Reshaping a minibinder against a MarR-type protein

The surface that the binder covered was mostly helical, with a hydrophobic patch of methionines, phenylalanines and branched side chains bordered by charged residues. It belonged to an HTH MarR-type domain-containing protein from Eubacteriales, and the sequence used may be just one domain of that protein. All structures and binding outcomes here were predicted by computer, and none was measured.

Target sequence: MLMNWRRLEHMTKYHEKMFRIMNQFRKLNISDMLPGISRMEYLTMLLAMKAEDDRRISVSELIKRACVKPSAISRTLRGLEQKGYVERVVNPEDRRNTYVVMTEEGIAIMQQAEKIMKDFSDAVGKRVDQEEGERLLCYLNDVYIAAQEEISCRKWKNRKENDDE

Starting minibinder, 91 residues: MREEIESAIERVRERIEATKDKNPHVADFGERLLRILEEALEAEIKDRSAQAAIIALSALFEMLDPQDVELAEFFVNLAEFFLKRAKERER

The two are predicted to dock like this:
Amino acid sequence: MLMNWRRLEHMTKYHEKMFRIMNQFRKLNISDMLPGISRMEYLTMLLAMKAEDDRRISVSELIKRACVKPSAISRTLRGLEQKGYVERVVNPEDRRNTYVVMTEEGIAIMQQAEKIMKDFSDAVGKRVDQEEGERLLCYLNDVYIAAQEEISCRKWKNRKENDDE
Amino acid sequence: MREEIESAIERVRERIEATKDKNPHVADFGERLLRILEEALEAEIKDRSAQAAIIALSALFEMLDPQDVELAEFFVNLAEFFLKRAKERER
């Protein structure tokens, strides 16, 4: 019983450390490496490429799946059109059926973006060499192991203490 | 470590199911991560640092917002790199 309460408390502290690490990664601004496209432009084109209609998606579906305001999608689409990466096709019979269609240039820039991201990830992995990389990743793992050990140590101390004796 | 990888697999499966209709790009990254975790389990990777890193990267992946596409890609690519390196060293 007491062990379960202490374990839950220590797991909460572990999750807090993971949130801090996550926030550090967010500060890297990795999207700045994308080839002349923003994070939202990349997301928009990913959604269009993965749509059932191959390389196209309705604007209403984009808004729904990106979980953003329509104005953010409008700005993103304007930028993508200016760069020649997408086109909008309006159904003349129903203007509510506007599609975003990937151009060949848009597909090519997404392939370039994927290569840039892969090359970056590989370069990071290579900087984390056998010994240095294991130390960096072992540092994260050592923090986890140390937290587990401290939890266990505190459980042993709690078993020895009987404050109602 | 085997139980921790199996737990990560179940969490990623749940994330895939929860996102496949609303955020299919997240589900696709999740499918890649799921394959990495399953391969780590089947290959019986002994490198504790690689296992811990892949599990930690899967936990970070679960904390991402759907708009964090570049971080999702980075974490999954890095997990793949560490898996491949560990497998090569253990051959």

In the starting model, the binder's second helix lay against target L43, L46, L47 and K50, and its third against target M18 to F25. A loop led past target R26 into the fourth helix, which ran from target I30 and R39 to the stretch between M117 and Q130. Each step made one or more swaps in the incumbent, the best design so far, and was judged against it.

Relative to the starting design, L71Q made the predicted interaction with the target far weaker. Binder L71, on the fourth helix, had rested against target F25, R26 and I30, and with glutamine there the binder could no longer be placed reliably. A polar amide was probably a poor occupant of this greasy site, where it would shed water with few hydrogen bonds in return. The leucine stayed.

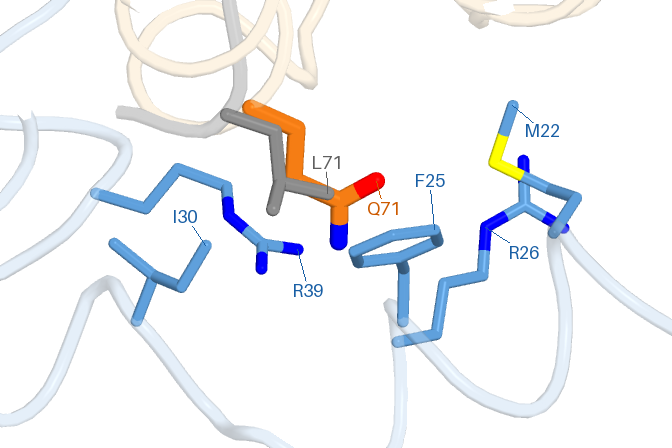
L71Q is shown with target M22, F25, R26, I30 and R39, with the old side chain gray, the new one orange and target residues blue, as in every close-up. Dashes in these pictures mark polar contacts in a single prediction; some don't hold up in repeat predictions, and the text doesn't count them.

The K22M/F75V/L78I variant probably bound the target less well. On the binder's fourth helix, F75 had lain against target M22 and F25, whereas the smaller valine kept no lasting contact. Binder I78 settled onto target S121 and V124, and the new first-helix methionine onto target K64 and R65, both from positions that had only grazed the target. Losing the aromatic ring may have outweighed these gains, but the swaps were not separated, and all were dropped.

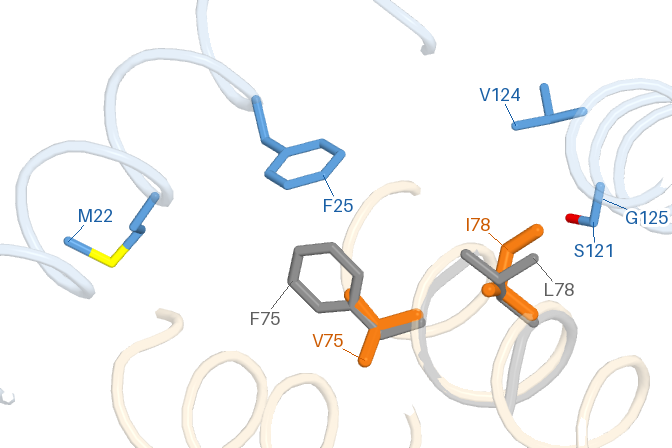
L78I and F75V are shown with target M22, F25, S121, V124 and G125.

Following P66R/F74R/F75S, predicted binding was sharply reduced, and no trustworthy complex emerged. Binder P66, in the loop, had made no regular contact, but F74 had nestled among target F25, I30, F120, S121 and V124, with F75 beside it. Trading these rings for a charge and a small hydroxyl plausibly dismantled the hydrophobic center, although losing the proline could also have changed the loop. The incumbent stood.

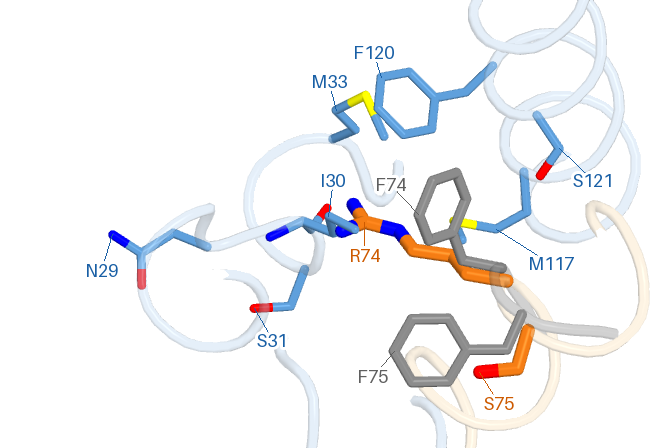
F74R and F75S, with the variant overlaid on the earlier design's pose, are shown near target I30, M117, F120 and S121.

Compared with the incumbent, F82W left the modelled interaction neither stronger nor weaker. Binder F82, late in the fourth helix, had touched target G125 and V128, and tryptophan kept only V128. Binder R85 also lost its hydrogen bonds to the backbone of those residues. The site apparently accommodated the larger ring without profiting from it, and the swap was not kept.

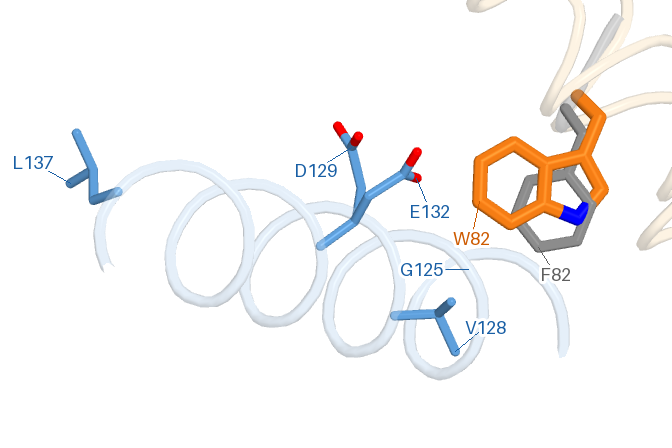
F82W is shown with target G125, V128, D129, E132 and L137.

The D68E variant was predicted to bind the target far better. In the loop before the fourth helix, binder D68 had formed a salt bridge with target R26. Glutamate preserved that bridge and also lay against the arginine, so its extra methylene may have let the charges meet more comfortably while burying more surface. The gain came despite lost hydrogen bonds from binder Q67 to the backbone of target A66 and from binder E73 to target Y42. This variant became the incumbent.

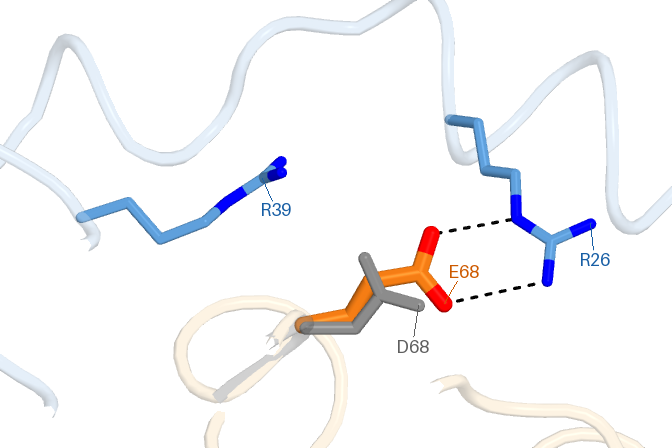
D68E is shown with target R26 and R39.

After F82Y, computed binding fell steeply. In the new incumbent, binder F82 had contacted target V128 and V143. Tyrosine kept only V128, and binder R85 lost its hydrogen bond to the backbone of target G125. A hydroxyl may have been unwelcome beside the valines, but tryptophan had caused similar losses harmlessly in the earlier background, so the contacts did not explain the size of the drop. Phenylalanine remained.

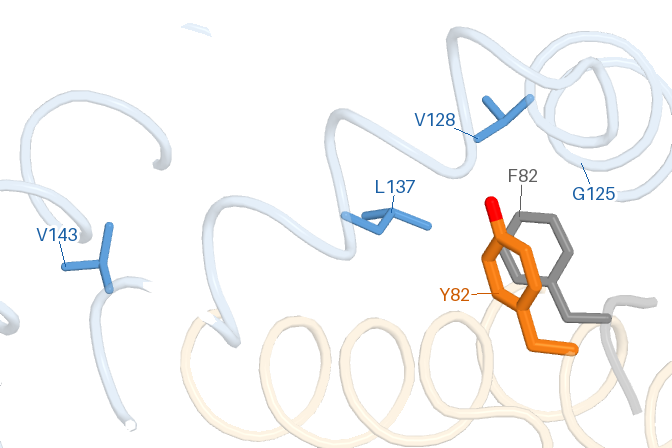
F82Y is shown with target G125, V128, L137 and V143.

Against the incumbent, K22G made no clear difference to the predicted interaction. Binder K22, on the first helix, had only brushed target R65 and C67, and glycine still brushed R65. The lysine side chain seemed to contribute little, but removing it offered no advantage, so it stayed.

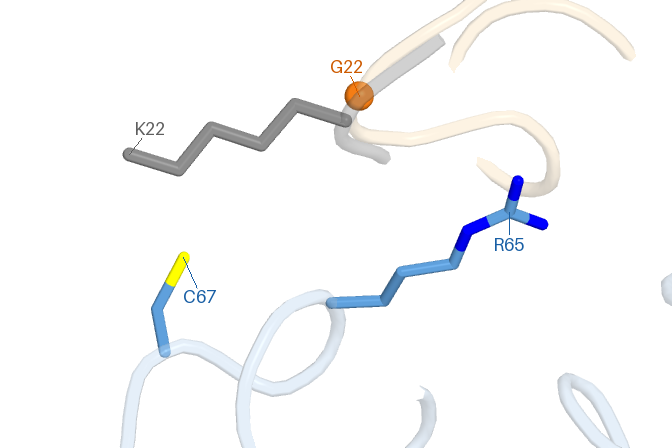
K22G is shown with target R65 and C67.

The F81Y variant probably bound the target better. Binder F81, on the fourth helix, had lain across target D122, G125 and K126. Tyrosine retained that footing and reached target D129 with a hydrogen bond, while binder S49 gained a hydrogen bond and R85 a salt bridge, both with target E132. The hydroxyl that had fared badly one position along had an acidic partner here, which likely explained the difference. F81Y joined D68E in the incumbent.

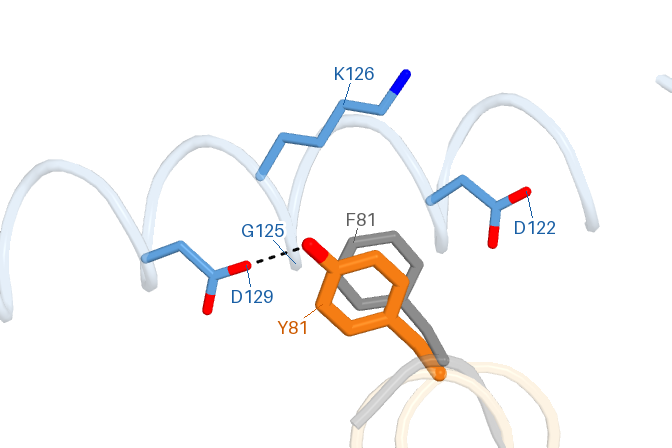
F81Y is shown with target D122, G125, K126 and D129.

Following D21F/F75R/E80I, binding was predicted to be greatly reduced, with no dependable placement of the binder. Binder D21 and E80, on the first and fourth helices, had only skimmed target R65 and K118, respectively. The likeliest culprit was the charge that replaced binder F75 against hydrophobic target M22 and F25, though it was not tested alone. None of the swaps was retained.

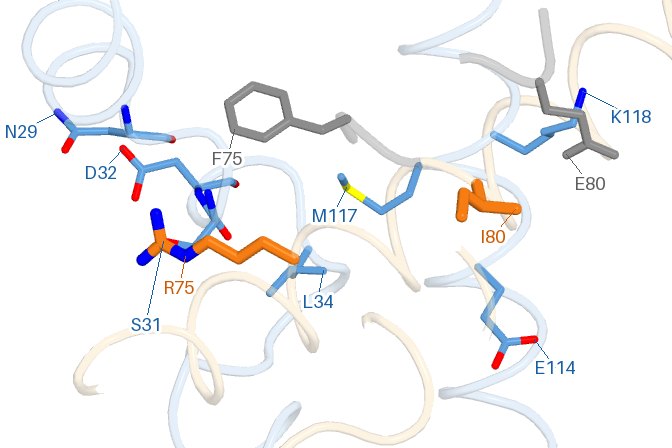
F75R and E80I, with the variant overlaid on the earlier design's pose, are shown near target S31, D32, L34, M117 and K118.

Relative to the incumbent, E70Q/F75Y/R85N made the modelled interaction much weaker and left the binding arrangement uncertain. Along the fourth helix, binder E70 had formed a salt bridge with target R39, and binder R85 had paired with target D129 and E132. Neutral amides could not replace those charge pairs, and tyrosine brought a hydroxyl to the hydrophobic site of binder F75. Any of these could have done the damage, and the set was discarded.

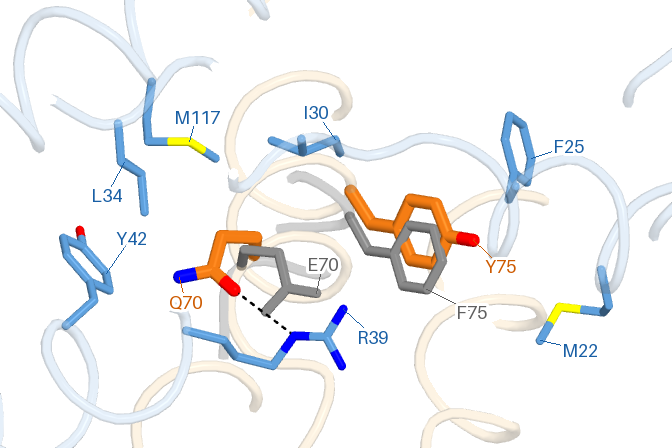
E70Q and F75Y are shown with target M22, F25, I30, R39 and Y42.

The K22W/S49D/Y81Q variant was expected to bind far worse. Glutamine replaced the broad contact of binder Y81 with a hydrogen bond to the backbone of target D122. On the third helix, binder S49 had hydrogen-bonded to target E132, whereas aspartate, perhaps repelled by the like charge, stayed clear. Binder R85 lost its bridge to E132 too. A new bridge there from binder R89, and contact between binder W22 and target K64, apparently could not compensate. The incumbent was unchanged.

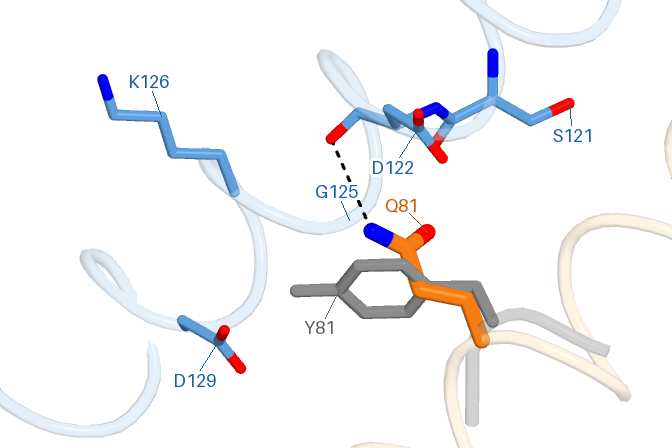
Y81Q is shown with target S121, D122, G125, K126 and D129.

Following A56L/A59E/E70D, predicted binding was enhanced. Both alanines, on the binder's third helix, had hardly reached target M18. Leucine now rested on that methionine, and glutamate lay against target Y14 and hydrogen-bonded to it. The shorter binder D70 gave up the salt bridge with target R39 but still touched it, along with I30 and S31, and gained a hydrogen bond to the S31 backbone. Filling unused space plausibly helped, although no swap could be credited individually. All three entered the incumbent.

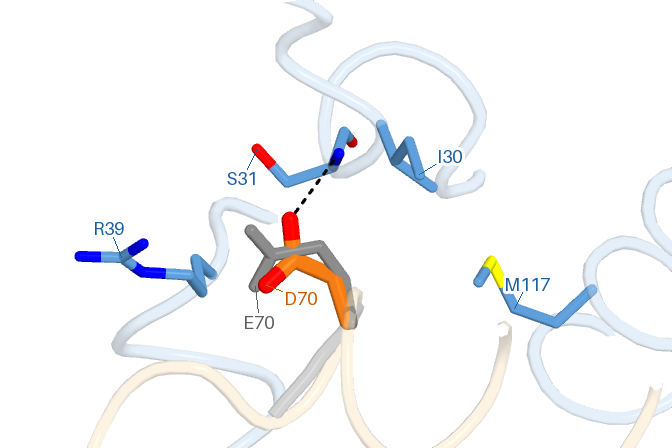
E70D is shown with target I30, S31, R39 and M117.

Compared with this incumbent, L78W made the computed interaction far weaker. Binder L78 had sat lightly over target S121, V124 and G125. Tryptophan pressed on V124, G125 and V128, but binder N77 lost contact with target S121, and binder Y81 with target D122 and K126. The bulky ring probably wedged the fourth helix out of position, gaining contact at its neighbors' expense. Leucine was kept.

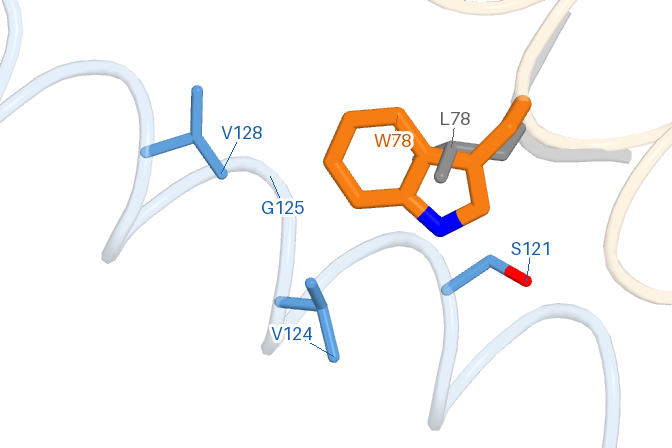
L78W is shown with target S121, V124, G125 and V128.

The N23R variant probably bound about equally well. Binder N23, in the loop after the first helix, had hydrogen-bonded to the backbone of target R65. Arginine preserved that bond and added contact with R65, a benefit perhaps offset by bringing positive charges together. It was not adopted.

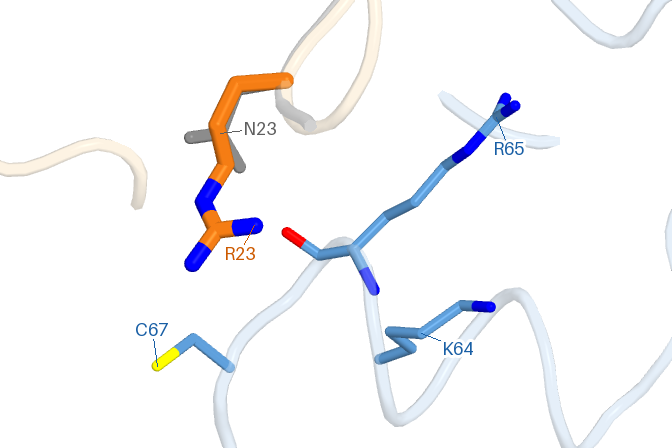
N23R is shown with target K64, R65 and C67.

After N77W, predicted binding was essentially unaltered. Binder N77, on the fourth helix, had touched target K118 and S121, while tryptophan lay on E114, M117 and K118. Binder E73 also ended up near the like-charged target E114. The ring seemed to exchange one set of modest contacts for another, and asparagine stayed.

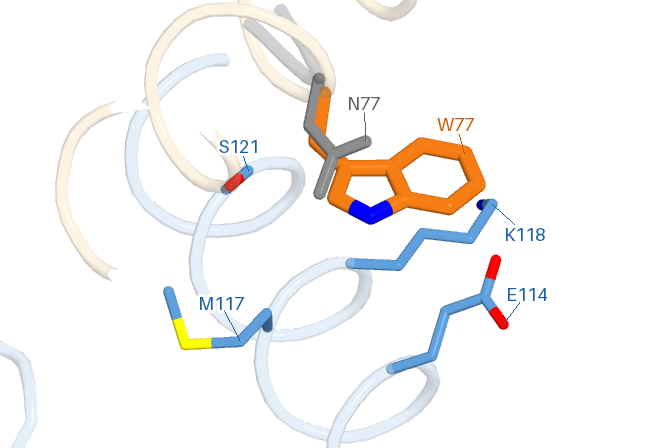
N77W is shown with target E114, M117, K118 and S121.

Relative to the incumbent, R89Q made the predicted interaction weaker. Binder R89, near the end of the fourth helix, had only just reached target D129 and E132, and glutamine made no lasting contact. Binder S49 and R85 also lost their links to target E132. Since electrostatic attraction extends beyond direct contact, the arginine may have helped hold this acidic region close. The swap was rejected.

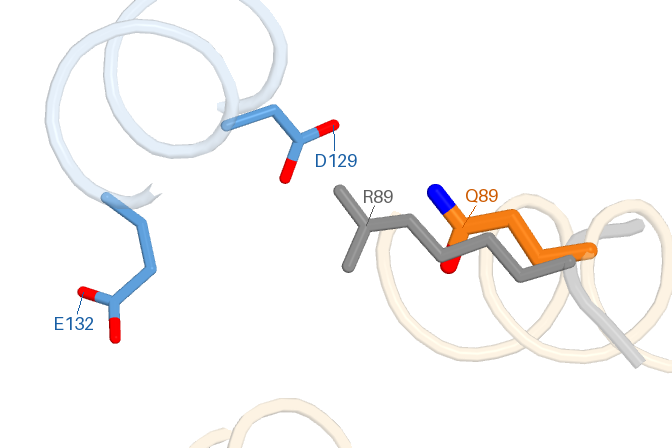
R89Q is shown with target D129 and E132.

The Q67K variant was modelled to bind about as well as the incumbent. In the loop, binder Q67 had touched target L43 and V68 and hydrogen-bonded to the backbone of target C67. Lysine kept only the L43 contact, suggesting that the others mattered little. Glutamine was retained.

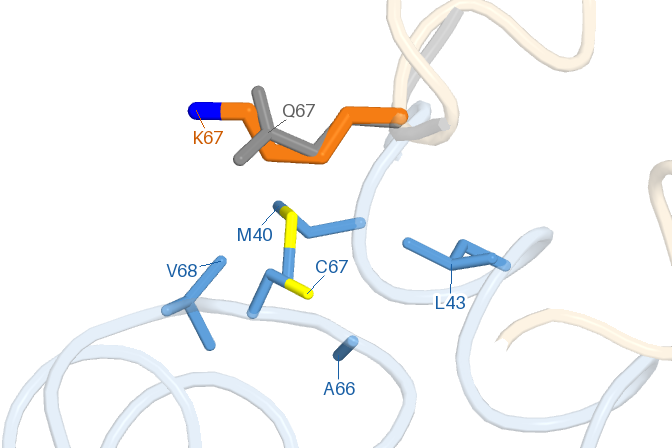
Q67K is shown with target M40, L43, A66, C67 and V68.

The best design overall carried A56L/A59E/D68E/E70D/F81Y. It was predicted to bind far better than the starting design, through a confidently modelled interface.

Final sequence: MREEIESAIERVRERIEATKDKNPHVADFGERLLRILEEALEAEIKDRSAQAAIILLSELFEMLDPQEVDLAEFFVNLAEYFLKRAKERER

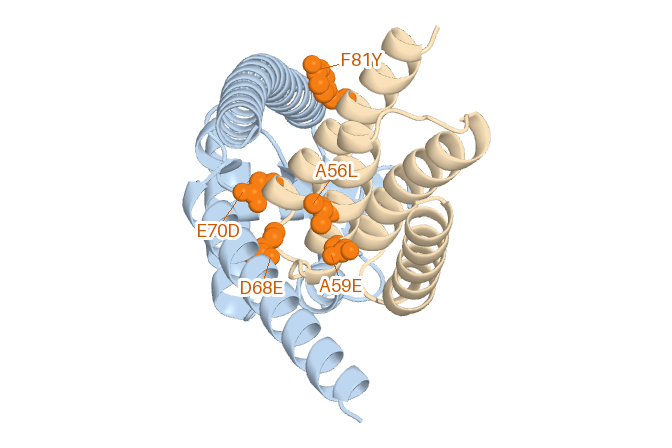
The whole final complex is shown with the target pale blue, the binder pale orange and the side chains that differ from the start as orange spheres.

For this target, the predictions favored a hydrophobic center, with binder L71, F74 and F75 covering target M22, F25, I30 and their neighbors. The evidence was most direct for L71, since the phenylalanines were only changed alongside other residues. Binder L60 and M63 lined the same patch but went untested. Around that center, the predictions favored glutamate at binder 68 for target R26, tyrosine at binder 81 for target D129, and positive charge at binder 89, and probably 85, facing target D129 and E132. Binder L56, E59 and D70 were favored as a group.

The changes to avoid, by the same predictions, were polar or charged side chains in the center, tryptophan at binder 78, tyrosine at binder 82 and loss of charge at binder 89. Binder positions 22, 23, 67 and 77 tolerated the single swaps tried but gained nothing from them, so added contact alone was a poor guide to predicted binding.